The target is an IrrE N-terminal-like domain-containing protein.

Target sequence: MSSDYQFRGQRVSPLAEAQIQNSAIILCEVLGFKPSRSKNKKFDVCFERLAEYGITLDPVEDRDWSSATHLSIIGHYDPQTLTIRVPNSKYVEACKGDRTALAILFHELGHLVLGHQPSMHFSVMPPTQAEDAEWQADMFAEYALAHLNYEMRQLTFDFY

Starting minibinder: MRREDLSPEERAEVERRIAGIEEYLADFFARRLGIDRPETYEERLARINAVIQNSTDKELLLRLMLARTDALALHQLEAL

The predicted pose of the binder on its target:
């Protein structure tokens, strides 16, 4: 039975929120993500540009995802191949601008952009919030969404 | 610029720009500091981070952040 963080087991170097925000803005601007009031979001165009930068986005059929993960994770990243994987339904929803699906995609991309490495578990104390790769990836996703004029989710546990 | 408009030549040009930065930094270490030896993992990361701090070219910055991720992943594999 695992006793570490399910989505990471490693402490990472702390990042200030401004550094995370800047990295998220860079990703969005380079891929062409723009704030839009249009009902016809075209984020598939932006996600397709990931390949220009060596990133593979792999939308996995939902049934295969459920079988492989037992529904214990909602996204995955692999820095050795610069690949992110998500259920195909979430990819489709993200392309159409669904906030929850976009947050999943930006979270995994945040891991790649911020240099995170999934590791063997750490069995000891979890890192501080700023040293937590999952917190950094969550903040990356929230800042990317804020750049696109989505309302930031208030992470009340992060208020201080 | 749209993704479908990029040609293989255009992709190669972006990669040449990144490689040119790496070559310039390697020359800087060799010529200015007298270091004529293979670059260590830590030196590679420090060089990448230094360029990131000093650039406003967002396309280059994204490529360098991903190059950093790639270098970290390679180092983890070589930890035998």
């Amino acid at each position: 039975m695992s006793s570490d963080y399910q989505f990471r087991g490693q402490r990472v170097s702390p990042l200030a929120e401004a550094q995370i925000q800047n990295s998220a803005i860079i990703l969005c601007e380079v891929l062409g993500f723009k704030p839009s009031r249009s009902k016809n979001k075209k984020f598939d165009v932006c996600f397709e540009r990931l390949a220009e930068y060596g990133i593979t986005l792999d939308p996995v059929e939902d049934r295969d995802w459920s079988s492989a993960t037992h529904l214990s994770i909602i996204g995955h990243y692999d820095p050795q191949t610069l690949t992110i994987r998500v259920p195909n339904s979430k990819y489709v929803e993200a392309c159409k601008g669904d906030r929850t699906a976009l947050a999943i995609l930006f979270h995994e991309l945040g891991h790649l952009v911020l240099g995170h490495q999934p590791s063997m578990h750490f069995s000891v104390m979890p890192p501080t919030q700023a040293e937590d790769a999952e917190w950094q990836a969550d903040m990356f996703a929230e800042y990317a969404l804020a750049h696109l004029n989505y309302e930031m989710r208030q992470l009340t546990f992060d208020f201080y | 610029m749209r993704r479908e408009d990029l040609s293989p030549e255009e992709r190669a040009e972006v990669e040449r720009r990144i490689a040119g930065i790496e070559e310039y930094l390697a020359d800087f270490f060799a010529r200015r500091l007298g270091i004529d030896r293979p670059e260590t993992y830590e030196e590679r990361l420090a060089r990448i981070n230094a360029v990131i701090q000093n650039s406003t070219d967002k396309e280059l910055l994204l490529r360098l952040m991903l190059a950093r991720t790639d270098a970290l992943a390679l180092h983890q594999l070589e930890a035998l």

All structures and outcomes here come from computational prediction, and none has been confirmed by experiment.

## Design 1: Leu72→Pro

The starting sequence is the first baseline, and every change is made on the binder. Leu72, in helix 3, rests against target Gly115 and Gln117. With proline there, predicted binding is far weaker. No reliable pose emerges, probably because proline lacks a backbone NH and disrupts the helix.

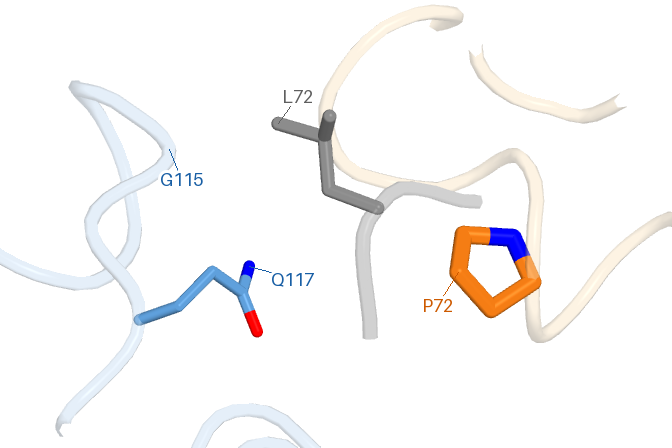
Leu72→Pro laid onto the baseline pose near target Gly115 and Gln117, with the old side chain gray, the new one orange and target residues blue. In every panel, a dashed line is a polar contact in that particular model; the description keeps to bonds found in a majority of the models.

## Design 2: Glu59→Asp

Glu59, early in helix 3, touches and hydrogen-bonds to target Tyr53. Shortening it is predicted to be tolerated but brings no gain, so the baseline keeps glutamate. Aspartate makes the same contacts, suggesting that either acid can reach the tyrosine.

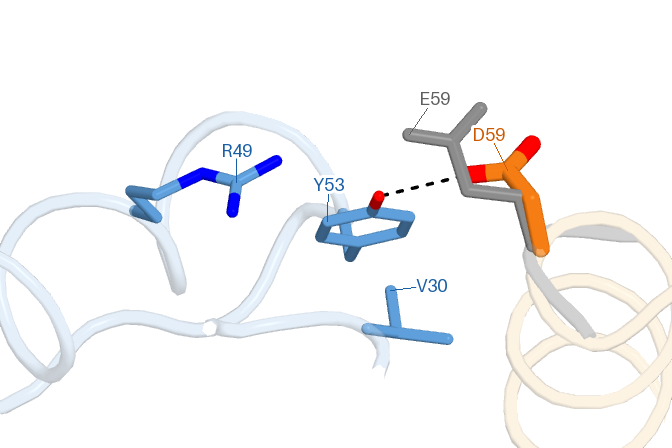
Glu59→Asp with target Val30, Arg49 and Tyr53.

## Design 3: Glu59→Arg/Leu61→Phe

Glu59 bonds to target Tyr53, while nearby Leu61 lies against target Ile26. The pair ranks far worse, and the complex is no longer predicted with confidence. Either the reversed charge or the bulkier ring could be responsible.

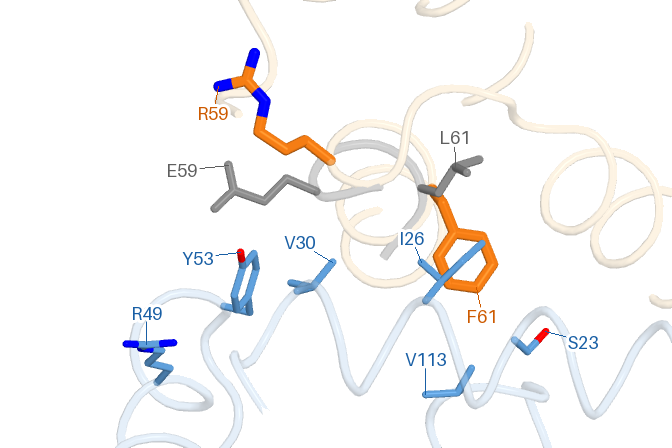
Glu59→Arg/Leu61→Phe among target Ile26, Val30, Arg49 and Tyr53.

## Design 4: Arg63→Val/Thr69→Phe

On helix 3, Arg63 leans on target Tyr53. Thr69 nestles among target Pro79, Leu82, Leu112 and Gly115, hydrogen-bonding to the Leu112 backbone and, through its own backbone, to target Gln117. This design is far inferior by the score and has no dependable pose. A phenyl ring cannot replace threonine's hydroxyl, though losing the arginine may also matter.

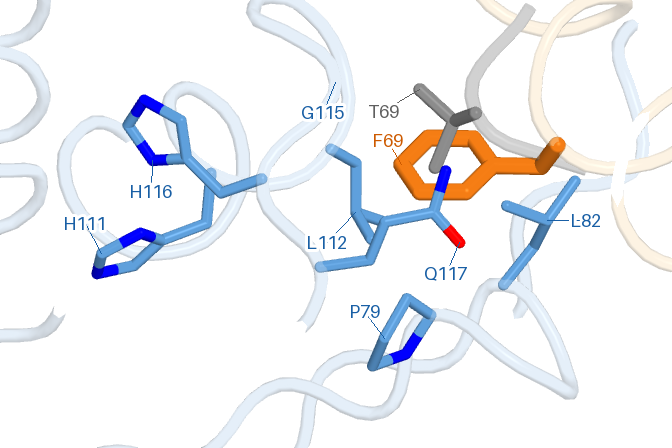
Thr69→Phe with target Pro79, Leu82, Leu112 and Gly115.

## Design 5: Leu6→Arg/Thr69→Trp

Leu6 sits in a loop without lasting target contact, whereas Thr69 bonds to the backbone of target Leu112. Together the changes are predicted to weaken binding, and the binder's placement becomes uncertain. Tryptophan in a small, partly polar site is the likelier cause, but its effect is not isolated.

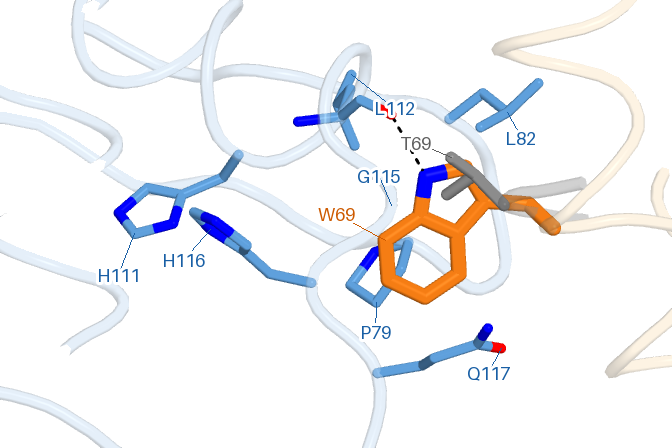
Thr69→Trp beside target Pro79, Leu82, Leu112 and Gln117.

## Design 6: Leu6→Ile/Met65→Glu

Leu6 has no regular partner on the target, but Met65 in helix 3 covers target Ile26 and Val113. The combination is predicted to be severely damaging. No trustworthy complex results, plausibly because burying a carboxylate against hydrophobic side chains is costly, although the loop change could contribute.

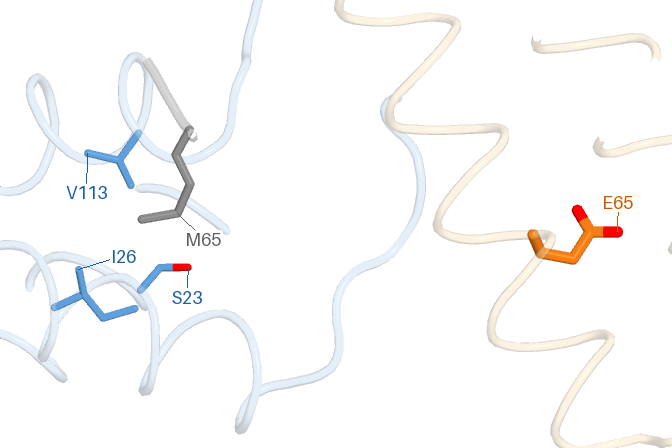
Met65→Glu laid onto the baseline pose near target Ser23, Ile26 and Val113.

## Design 7: Thr69→Leu

Here Thr69, with its bond to the target's Leu112 backbone, changes alone. The design ranks worse. Leucine touches target Pro79, Leu82, Leu112, Gly115 and Gln117, but the hydrogen bonds disappear. The binder also shifts, separating its Ala73 from target Pro79 and its Leu77 from target Gln80. Extra hydrophobic bulk apparently cannot make up for threonine's fit and bonding.

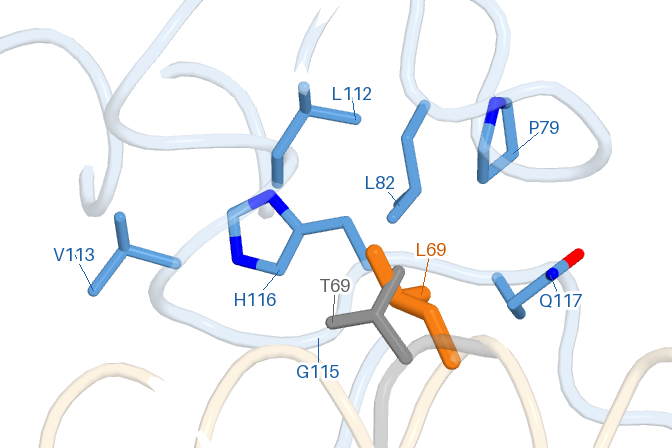
Thr69→Leu among target Pro79, Leu82, Leu112, Gly115 and Gln117.

## Design 8: Thr69→Ser

Thr69 both packs against and bonds to target Leu112, and serine keeps its hydroxyl while dropping its methyl group. Predicted binding is weaker, with no convincing pose. A hydroxyl alone seems insufficient: the methyl may fill space and hold the hydroxyl in position.

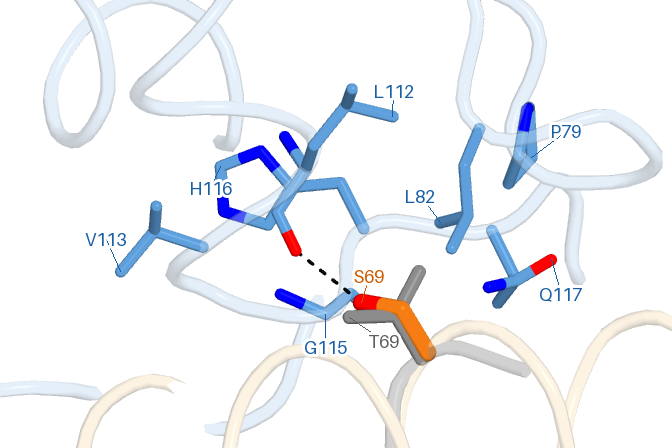
Thr69→Ser with target Pro79, Leu82, Leu112 and Gly115.

## Design 9: Leu61→Tyr

Leu61 makes a hydrophobic contact with Ile26 on a target helix. Tyrosine is inferior by the score and leaves the binding mode unresolved. An aromatic ring may fit poorly here, which would also agree with the phenylalanine in design 3.

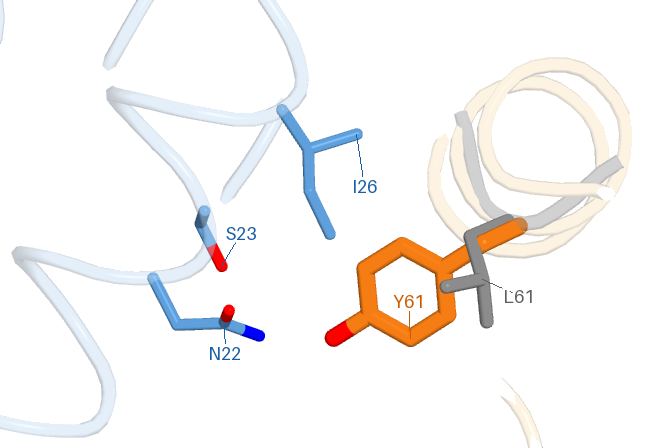
Leu61→Tyr near target Asn22, Ser23 and Ile26.

## Design 10: Arg63→Leu/Thr69→Ser

Arg63 contacts target Tyr53, and Thr69 occupies the site beside target Leu112. Replacing both is predicted to weaken binding greatly, and no contacts can be assigned reliably. Since serine alone costs less, the change at 63 probably adds damage, perhaps by removing arginine's reach and polar tip.

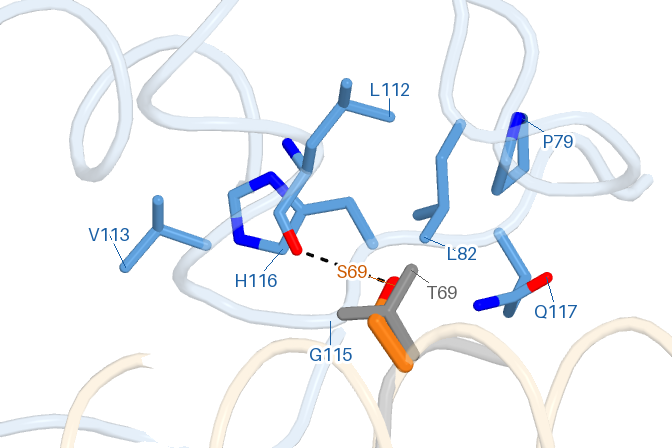
Thr69→Ser beside target Leu82, Leu112, Gly115 and Gln117.

## Design 11: Gln76→Glu

Gln76, late in helix 3, only grazes target Gln117, Pro118 and Ser119. Glutamate ranks about the same and is not carried forward. It settles against target Gln117 in a shifted pose, suggesting that this edge of the interface accepts a charge without benefiting from it.

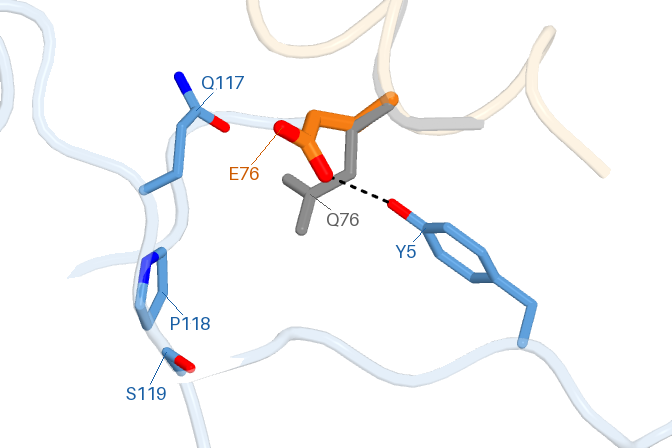
Gln76→Glu with target Tyr5, Gln117, Pro118 and Ser119.

## Design 12: Leu64→Ala

Leu64 belongs to helix 3 but makes no persistent target contact. With alanine, predicted binding is much stronger, and this becomes the baseline.

Ala64 has no steady target partner either. However, the pose shifts: binder Leu66 now reaches target Val113, and binder Arg68 hydrogen-bonds to that residue's backbone. The smaller, helix-favoring side chain may let the binder's helices pack differently and seat the binding face better.

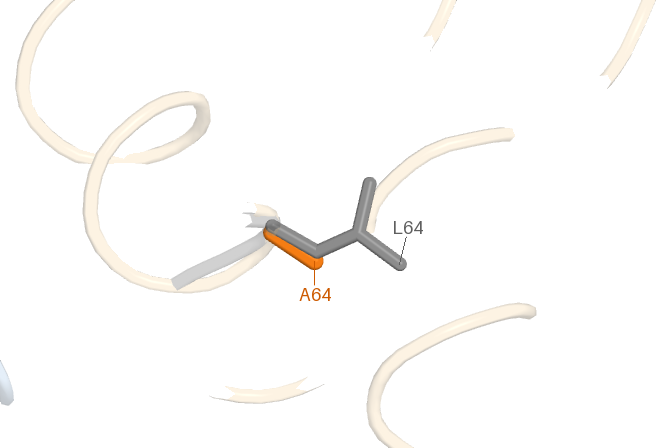
Leu64→Ala, with no target residue close enough to be drawn.

## Design 13: Leu72→Asp

In the Ala64 baseline, Leu72 still lies against target Gly115 and Gln117. Aspartate is predicted to be damaging. It retains only the Gln117 contact, and the binder moves so that its Thr69 no longer packs against target Leu112. A short, charged side chain with low helix propensity may unsettle this stretch.

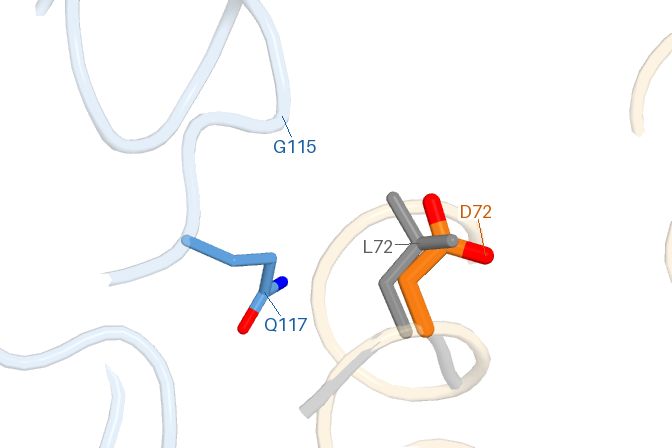
Leu72→Asp beside target Gly115 and Gln117.

## Design 14: Arg32→Asn/Leu72→Ile

Arg32, in helix 1, has no consistent target contact, while Leu72 meets target Gly115 and Gln117. The result is superior by the score, so both changes join Ala64 in the baseline.

Ile72 touches only Gln117, as aspartate does, which suggests that nonpolar character matters more than reaching Gly115. Binder Ala73 loses target Pro79, but helix 1 gains contacts: Arg17 forms a salt bridge with target Asp78 and a hydrogen bond to target Gln80, which binder Ile21 also touches. These may explain the gain, though neither change can be credited alone.

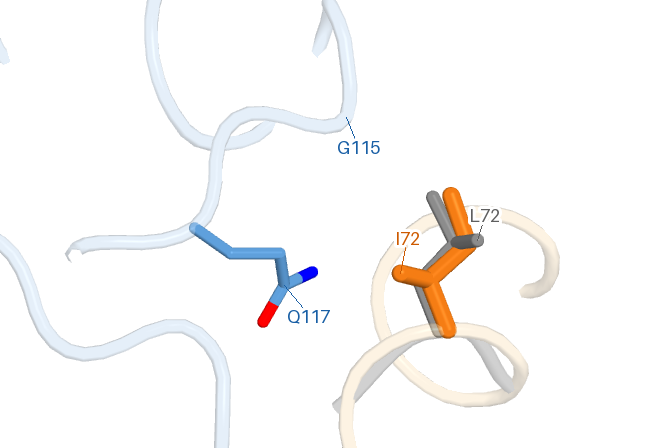
Leu72→Ile beside target Gly115 and Gln117.

## Design 15: Glu59→Trp/Leu62→Met

Glu59 now touches target Val30 and bonds to target Tyr53, while Leu62 in helix 3 sits among target Leu27, Val30 and Tyr53. The variant ranks far worse than the baseline and cannot be placed confidently. Tryptophan may crowd the site while giving up the acid's hydrogen bond, or flexible methionine may fit less snugly than leucine.

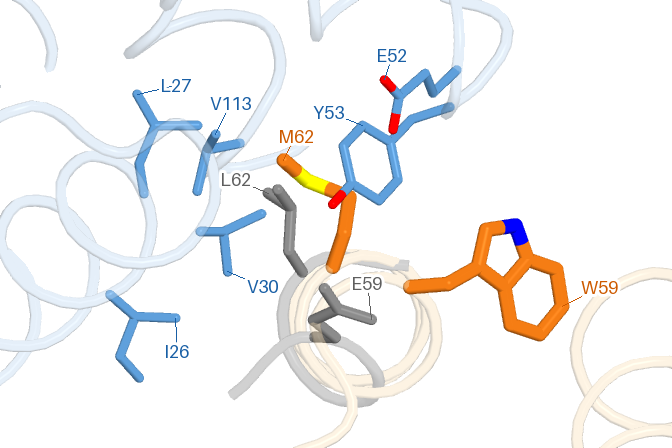
Glu59→Trp/Leu62→Met among target Leu27, Val30, Glu52 and Tyr53.

## Design 16: Arg63→Ile/Ala73→Ser

In the baseline, Arg63 lies along target Tyr53 and bonds to the backbone of target Glu52. Ala73, further along helix 3, touches target Gln80. Predicted binding is weaker with these changes, and neither is kept.

Ile63 retains the Tyr53 contact without the Glu52 bond. Ser73 touches target Pro79 and bonds to the Gln80 backbone, and binder Ile21 gains target Thr81. Meanwhile, binder Arg17 loses its hold on target Asp78 and Gln80. The lost arginine interactions seem to outweigh the additions.

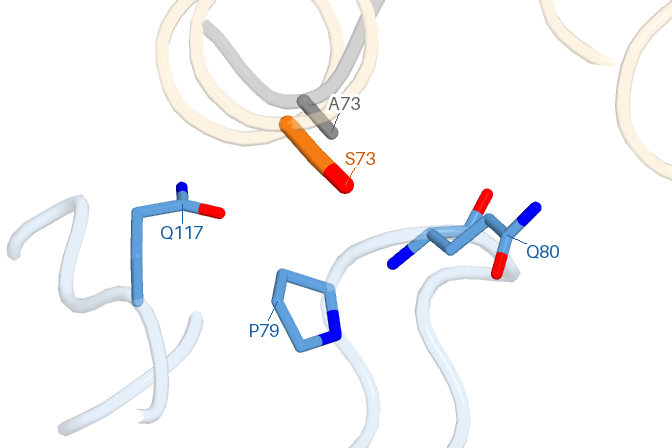
Ala73→Ser with target Pro79, Gln80 and Gln117.

## The best design and what the target favors

Design 14 is best overall. It carries Arg32→Asn/Leu64→Ala/Leu72→Ile, ranks far better than the start and has a confidently predicted interface.

Final sequence: MRREDLSPEERAEVERRIAGIEEYLADFFARNLGIDRPETYEERLARINAVIQNSTDKELLLRAMLARTDAIALHQLEAL

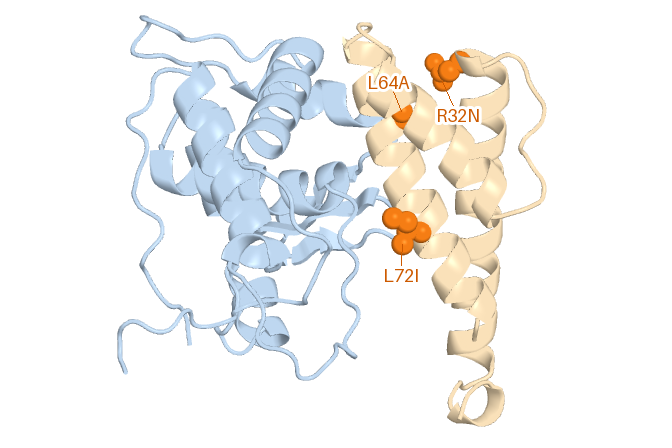
The whole final complex, with the target pale blue, the binder pale orange and side chains that differ from the start as orange spheres.

The predictions favor a helix that lays nonaromatic, hydrophobic side chains (Leu61, Leu62, Met65 and Leu66) across target Ile26, Leu27, Val30, Tyr53, Leu112 and Val113. At binder position 69 they prefer threonine, which combines compact packing with hydrogen bonds to the target backbone. Around this core they favor an acid at 59 facing target Tyr53, arginine at 63 and a nonpolar residue at 72, with alanine at 64 away from direct contact. In the best model, binder Arg68 bonds to the target's Val113 backbone, and binder Arg17 and Ile21 extend the interface to target Asp78 and Gln80.

The predictions argue against proline or aspartate at 72, tyrosine at 61, and larger or smaller replacements for Thr69. Paired changes also suggest, less firmly, avoiding a charge at 65, arginine or tryptophan at 59, and aliphatic replacements for Arg63.